# Nanobody design against a Halomonadaceae amidohydrolase-related protein

Target, an amidohydrolase-related domain-containing protein: MSKIVDAHAHVFTHQCQFANNPRHCPSYEAPLTTYLDLLDRWGIAHGVLVQPSFLGTHNDYLMECLRRHPKRLRGVAVLDPRVDDDELDEMETLGIQGSRLNWIGRTVDALQASQWRDLFCRLESRRWHVEIQAEGNTLLSILDLLAQWELDLVIDHFGRPKDNAWRDPVIDRLCEGKESQRYWVKCSAPYRSQGDGLSDVSKRLLESLGPHRLMWGSDWPWTEHEHLYSYEKALHDIGQWIPESELEQVTSETARRFYGFDG

Starting binder, a 118-residue nanobody (VHH): QVKLEESGGGLVQAGGSLRLSCAASGRTSSIYWSGWFRQTPGKERELVAAINLGLDTTHYADSVKGRFTISRDNAKSTVYLQMNSLKPEDTAVYYCAALDIRSMKWYWGPGTQVTVSS

Computed backbone of the complex, before any changes:
Amino acid sequence: MSKIVDAHAHVFTHQCQFANNPRHCPSYEAPLTTYLDLLDRWGIAHGVLVQPSFLGTHNDYLMECLRRHPKRLRGVAVLDPRVDDDELDEMETLGIQGSRLNWIGRTVDALQASQWRDLFCRLESRRWHVEIQAEGNTLLSILDLLAQWELDLVIDHFGRPKDNAWRDPVIDRLCEGKESQRYWVKCSAPYRSQGDGLSDVSKRLLESLGPHRLMWGSDWPWTEHEHLYSYEKALHDIGQWIPESELEQVTSETARRFYGFDG
Amino acid sequence: QVKLEESGGGLVQAGGSLRLSCAASGRTSSIYWSGWFRQTPGKERELVAAINLGLDTTHYADSVKGRFTISRDNAKSTVYLQMNSLKPEDTAVYYCAALDIRSMKWYWGPGTQVTVSS
């Protein structure tokens, strides 16, 4: 029936191990039980939990949440490039099939180190995807680097455009046809973009990539923007960005197929 | 289009009961989420109860658990809110809402006043 997928949300508690010197550290908790209540409240069938940047590579809580709800949840981890294959095997069993790069304010040079190149080879062999939180020239450079492997690439938050839809070089790159079969875009978190007109961005992405390459996420709990957003607004916004005829594909079918909720 | 109309509001003494009805008309076949919100003057609307018709599940705000029950009659395209053990704090305008998943459009009724006297 209604099988809406929230393809991007975060969970954490005060008991989690936090990364050293995170860019932002929330003073509150966003535990799994609160998230599941939210999904039940709004009738959302599935969720994809993405490891928050401030927990770094300490994926323990994410994995515990997935272990408790293997039919309802999938995950995206943040990996140390030295992660061993046994750990990757365990993550895969729990429903993790992707790794997120958090590259806001960081240089791409670090990703060229041999350990990272080795990780990308291992992810390619496992058919894991790479999810990218980056913007501007950094995002473009990461896309250039990752073209060396046959990886499915998930672009967070429309690619975080900094300019309007027809002037932003990231949107231009995503809409070029030669790479289109490798890109998926999460339509989420409008408050993380500097460009106005996300409806125009969405229109361009739909025309170039197709609705089977776009998926919705709430970005709950909206860190640093909690006073500006709500789950209701997230549901409203996707309806503003995506035409009626494409909404079921973008809010359900794309993520169900991509994360393996079919069946 | 979908139109929602609430009925059943009114004045009741504390400890009493009311049953709200939300009748839906129009293209109702793709509506899989319905809910009741309430709003007091100067406050934001709050979700009181919800029913997911596709998953056949219900959800309640903590303030009404055990006292309120949401239910449906698909043949009549109507959603009900049974409100028992009413308290003065339950006084508000109650709004029926529905979400059409195919369009992600929200539909709202005009609201019905519920007043609970001490």

The site comprised the target's N-terminal M1–I4, helical D37 and D40–W42, loop residues G43–A45, and a mostly helical surface spanning E232 to E248. Numbering is sequential along each chain, with no antibody scheme.

All structures and binding outcomes here were computed, not measured. Each trial edited the best design so far, the incumbent, and was compared with it. The starting binder could not be placed reliably on the target.

## Trial 1: H59E/I101T

H59E/I101T yielded a predicted looser binder. It added an acid to CDR2 and made a CDR3 hydrophobe polar. Neither version had a reliable pose, so contacts could not explain the loss.

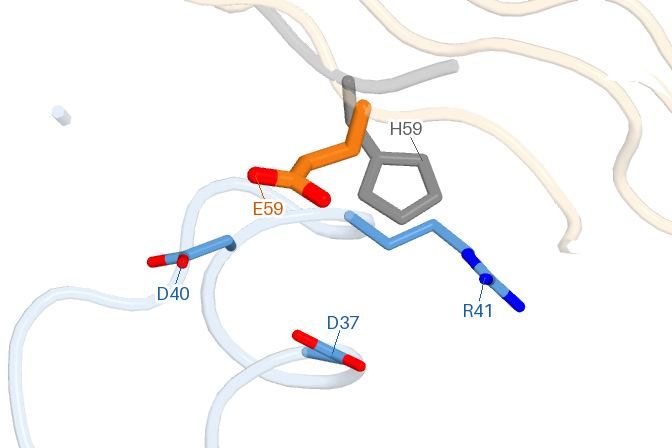
H59E near target D37, D40 and R41, with the old side chain gray, the new one orange and target residues blue. Here and below, any dashes link polar atoms that lie close in one sampled model; only those that persist from model to model count as bonds in the text.

## Trial 2: R102K

R102K left predicted binding flat against the incumbent. The CDR3 swap preserved the positive charge, and the binding mode stayed uncertain. It was not kept.

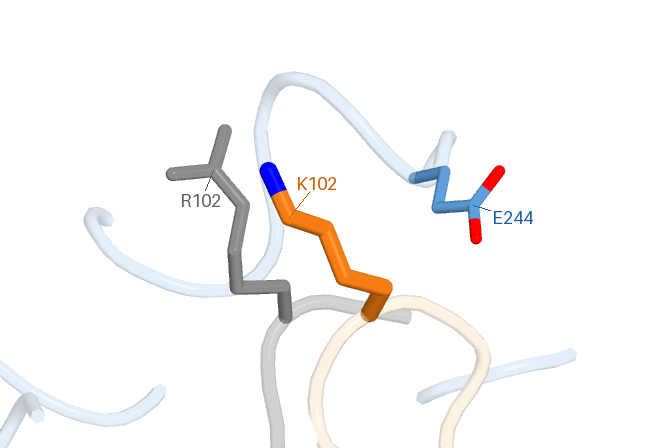
R102K near target E244.

## Trial 3: A50V/R102E/S103D

In silico, A50V/R102E/S103D lowered affinity. It enlarged a CDR2 residue and put adjacent acids in CDR3. These might suit an acidic target surface poorly, but no dependable pose supported that inference.

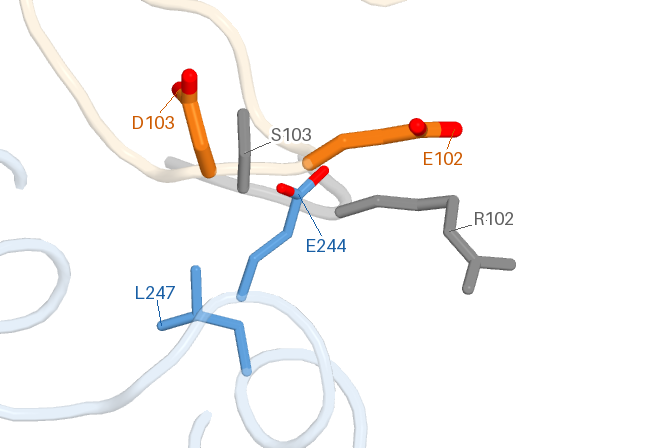
S103D and R102E near target E244 and L247.

## Trial 4: W33L/M104E/K105E

W33L/M104E/K105E was predicted to be affinity-reducing. CDR1 lost an indole ring, while CDR3 traded a hydrophobe and a base for acids. With placement still unresolved, the cause was unclear.

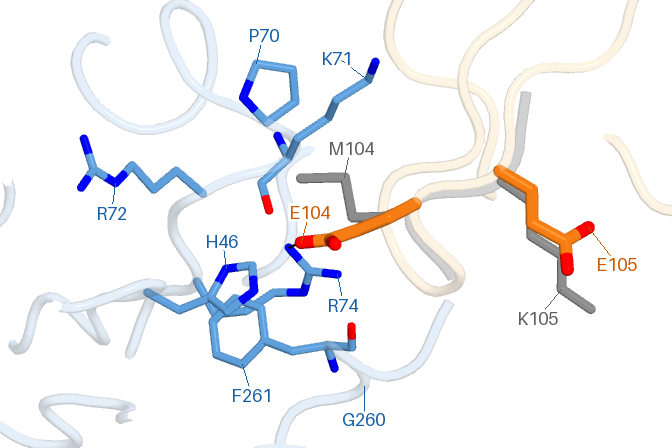
M104E and K105E near target H46, K71, R72 and R74, with the old binder laid onto the new pose.

## Trial 5: Y32W/A50P/H59L

Y32W/A50P/H59L produced a weaker binder in the model. It enlarged a CDR1 aromatic and brought proline and leucine into CDR2. Proline could have strained the backbone, but there were no trustworthy contacts to interpret.

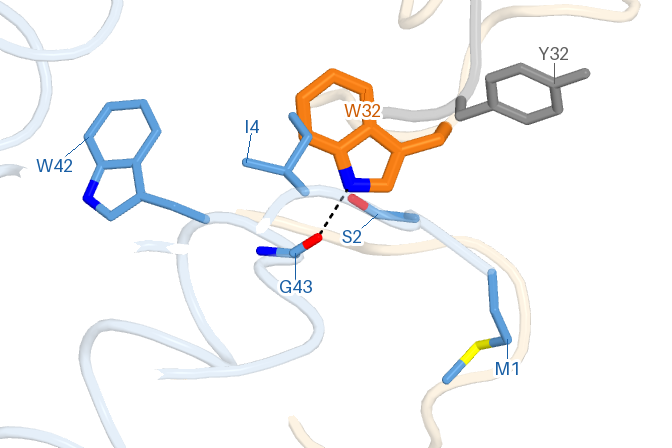
Y32W near target M1, I4, W42 and G43.

## Trial 6: W33V

With W33V, predicted binding went down. Though neither version docked convincingly, this lone edit suggested that a small branched side chain could not replace the CDR1 tryptophan. The starting design remained the incumbent.

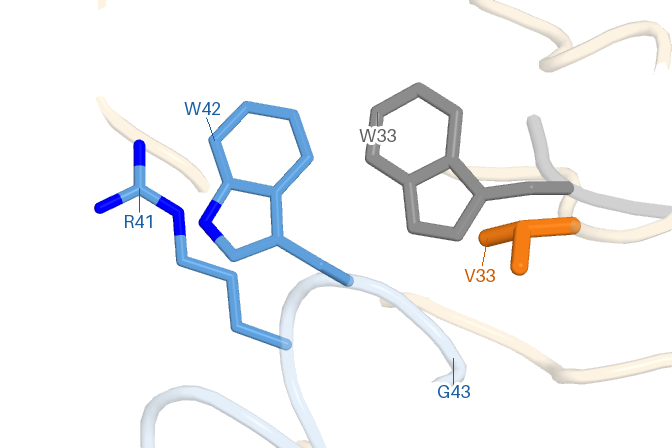
W33V near target R41, W42 and G43.

## Trial 7: N52S

N52S was expected to raise affinity greatly, and was carried forward. The binder now adopted a defined pose, in which its CDR2 residue S52 only grazed target G43. So light a contact hardly explained the gain; the smaller side chain may have let neighbouring residues settle against the target.

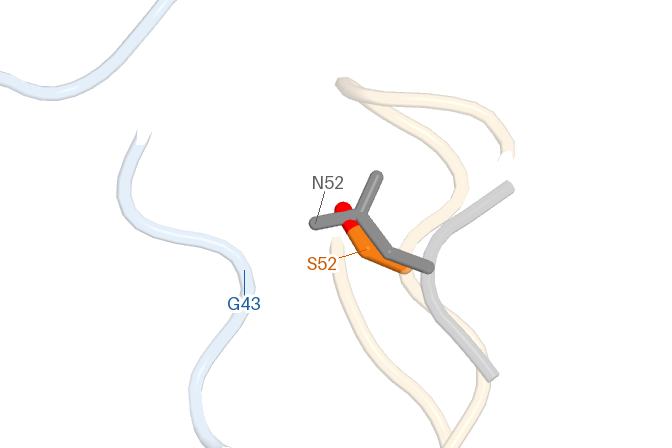
N52S near target G43.

## Trial 8: Y32W/M104L

Y32W/M104L was computed to be affinity-reducing. Binder Y32 had rested on target M1, I4 and G43; tryptophan retained I4 and a hydrogen bond to the G43 backbone. In CDR3, M104 had reached target G239, L247 and T251, whereas leucine reached only L247.

Binder H59 also left target D37 and D40, and binder D100 approached the like-charged target E244. Binder L99 gained packing on target W42, apparently too little to compensate.

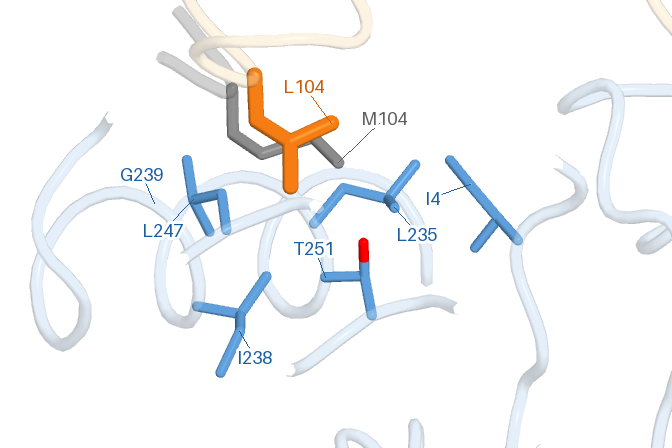
M104L near target L235, G239, L247 and T251.

## Trial 9: L55R/M104V/W106F

L55R/M104V/W106F gave a far looser predicted binder, with no reliable pose. Binder L55 had lain against target G43–A45, M104 against the target's L247 patch, and W106 against target W42 and E232. Charging one hydrophobic contact while shrinking the others probably removed too much packing, though the effects could not be separated.

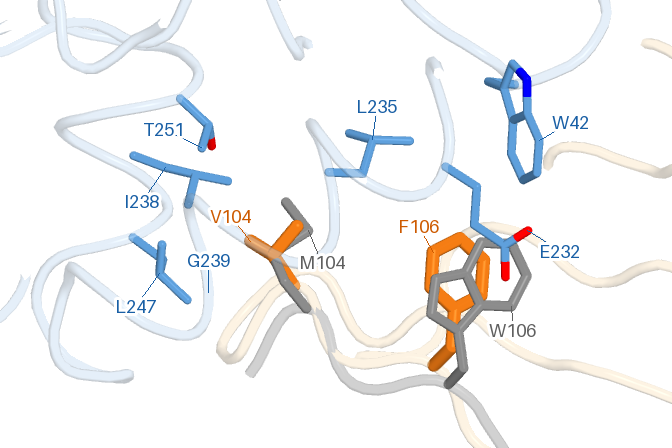
M104V and W106F near target W42, E232, L235 and L247.

## Trial 10: G54D/R102K

G54D/R102K moved predicted binding up, and both edits were kept. In CDR2, G54 had only brushed target M1, while aspartate packed against it. Binder K102, like the arginine, lightly touched target E244 and L247. Binder Y32 gained a hydrogen bond to the target W42 backbone, and M104 lost target T251.

The contacts pointed toward position 54, but R102K had been tested alone only before a pose emerged, so credit remained uncertain.

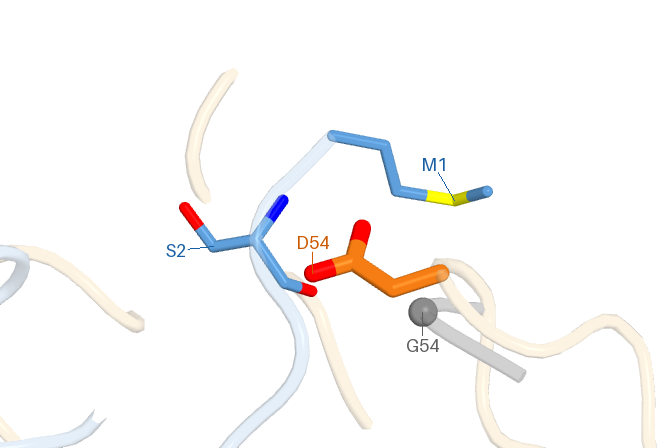
G54D near target M1 and S2.

## Trial 11: L55F

In silico, L55F lowered affinity sharply. The binder's leucine had nestled against target K3, G43 and A45; phenylalanine kept only A45, and binder H59 lost its packing on target D37. A rigid ring probably fitted this loop surface less well than an aliphatic chain.

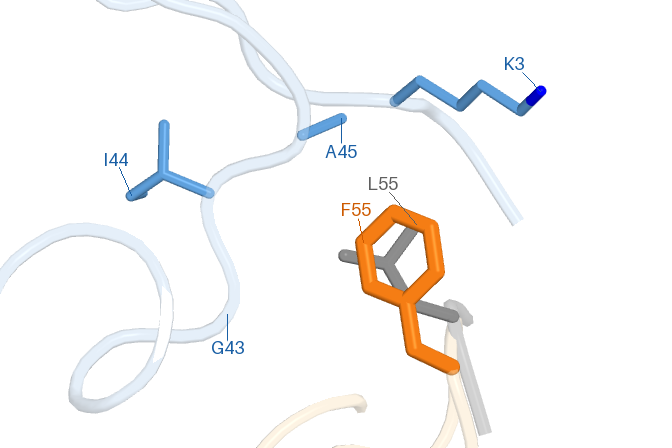
L55F near target K3, G43, I44 and A45.

## Trial 12: I101L/M104L

I101L/M104L was predicted to be strongly affinity-reducing. CDR3 position 101 touched target I4 with either side chain. Position 104 gave up target L235 and G239, keeping only L247, much as in trial 8. Binder L55 also lost target K3, and H59 lost target D40. Methionine's reach may have mattered, although M104L was never tested alone.

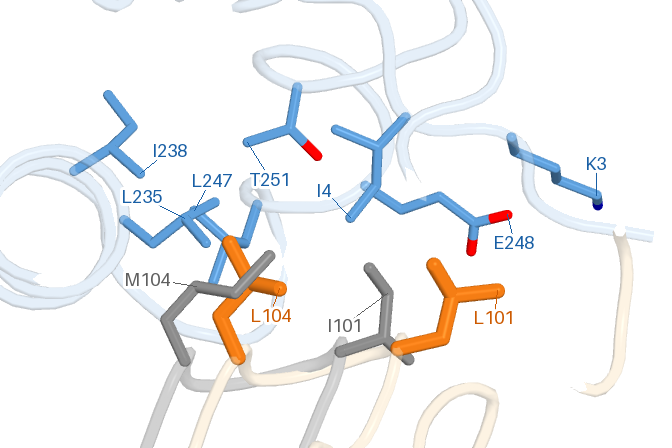
M104L and I101L near target I4, L235, L247 and E248.

## Trial 13: W106M

W106M yielded a predicted tighter binder and joined the incumbent. Both side chains at this CDR3 position packed against target W42 and E232, and binder M104 lost target G239. The contacts did not explain the gain, though flexible methionine may have fitted more easily beside the target's indole.

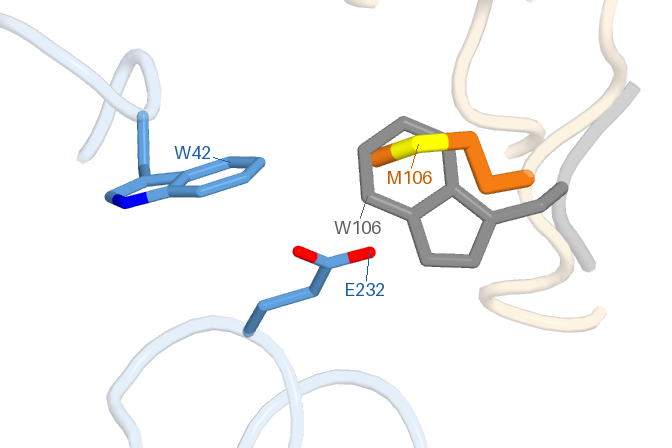
W106M near target W42 and E232.

## Trial 14: W33F

W33F sent predicted binding far down. Binder W33 had packed against target W42 and hydrogen-bonded to the R41 backbone. Phenylalanine, smaller and lacking the indole NH, held no stable contact, and the pose shifted.

Binder R27 lost its salt bridge to target E244, Y32 left target I4, and framework L47 left target R41. New contacts from binder Y32, S34 and L53 to target W42, E232 and R41, respectively, did not compensate. As valine had also fared badly, the indole's size and donor probably both helped.

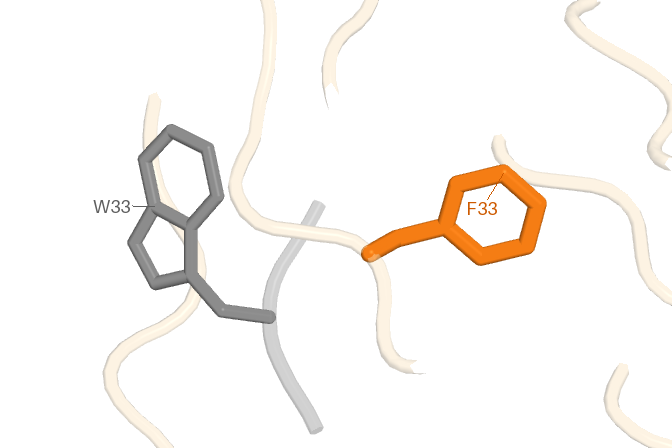
W33F, with the old binder laid onto the new pose and no target residue close enough to be drawn.

## Trial 15: L53F/D54N/S103T

L53F/D54N/S103T was expected to raise affinity, and all three edits were carried forward. CDR2 position 53 had no lasting target contact before or after. Binder N54 kept the aspartate's packing on target M1 and hydrogen bond to the S2 backbone, but no longer packed on S2. Binder T103, like serine, lay against target E244.

Binder Y32 gained packing on target M1 and G43, so the benefit may have been indirect. No single edit could be credited.

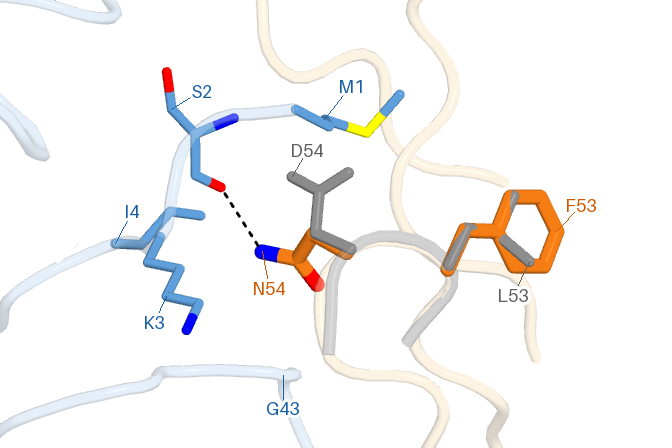
D54N and L53F near target M1, S2, K3, I4 and G43.

## Trial 16: H59Y

H59Y was affinity-neutral in the prediction and was not kept. The CDR2 histidine had packed along target D37, D40 and R41, hydrogen-bonding to D37. Tyrosine gave up D37 but hydrogen-bonded to R41, plausibly an even exchange on this charged helix.

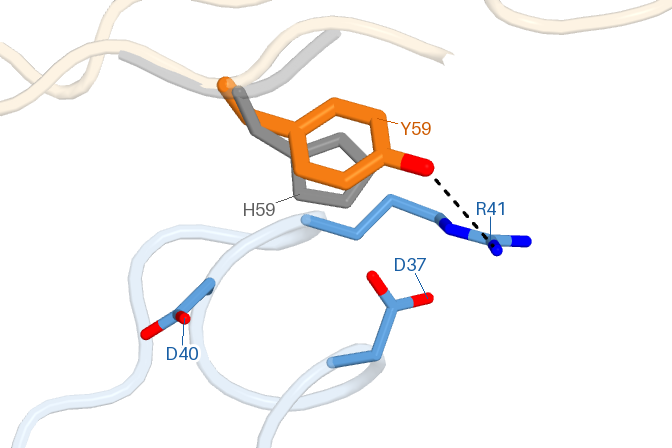
H59Y near target D37, D40 and R41.

## Trial 17: L55M

L55M yielded a binder predicted to be equivalent to the incumbent, which stayed in place. Methionine kept target G43 and A45 and traded K3 for I44. Unlike phenylalanine, its flexible chain apparently followed the target loop as well as leucine did.

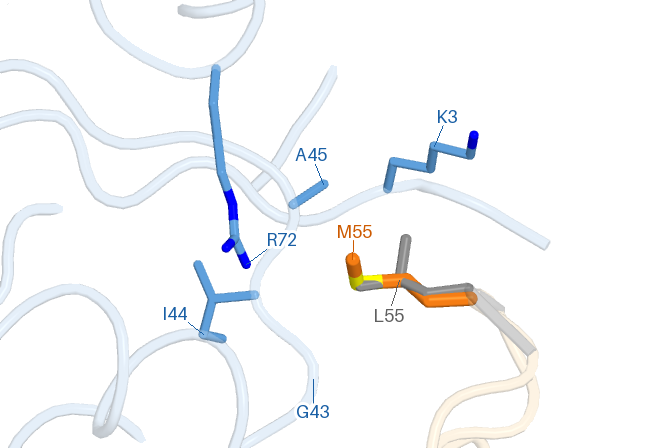
L55M near target K3, G43, I44 and A45.

## Best design

The best design came from trial 15 and carried N52S/L53F/G54N/R102K/S103T/W106M relative to the start. It had a confidently modelled interface and far better predicted binding.

Final binder: QVKLEESGGGLVQAGGSLRLSCAASGRTSSIYWSGWFRQTPGKERELVAAISFNLDTTHYADSVKGRFTISRDNAKSTVYLQMNSLKPEDTAVYYCAALDIKTMKMYWGPGTQVTVSS

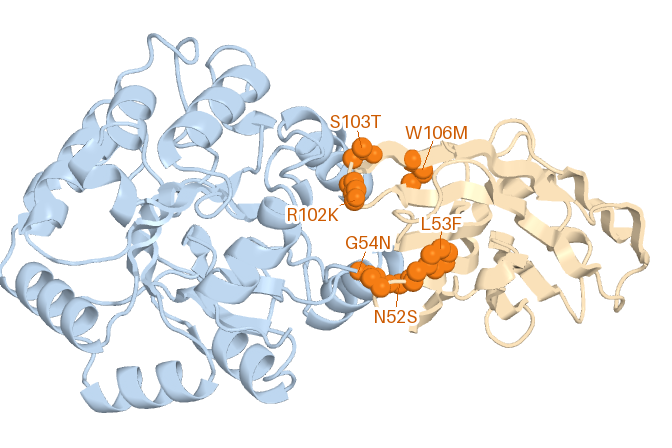
The final complex, with the target pale blue, the binder pale orange and side chains that differ from the start as orange spheres.

## What the target wants from a binder

The predictions favored hydrophobic packing around target W42 and the N-terminus, secured by hydrogen bonds to the target backbone. Binder W33 bonded to the R41 backbone and, with L99 and M106, packed on W42. Binder Y32 and N54 covered target M1 and bonded to the backbones of W42 and S2, respectively.

In CDR2, they favored serine over asparagine at 52, leucine or methionine at 55 against the target's G43–A45 loop, and histidine or tyrosine at 59 beside target D40 and R41. In CDR3, methionine was preferred to tryptophan at 106. Binder I101 packed on the target's N-terminus and E248, M104 reached target I4, L235 and L247, and K102 and T103 met target E244, though these preferences were less well isolated.

The clearest changes to avoid were shrinking binder W33 and placing phenylalanine at 55. Replacing M104, enlarging Y32 and adding acids to CDR3 also accompanied weaker predicted binding, but only in combination with other edits.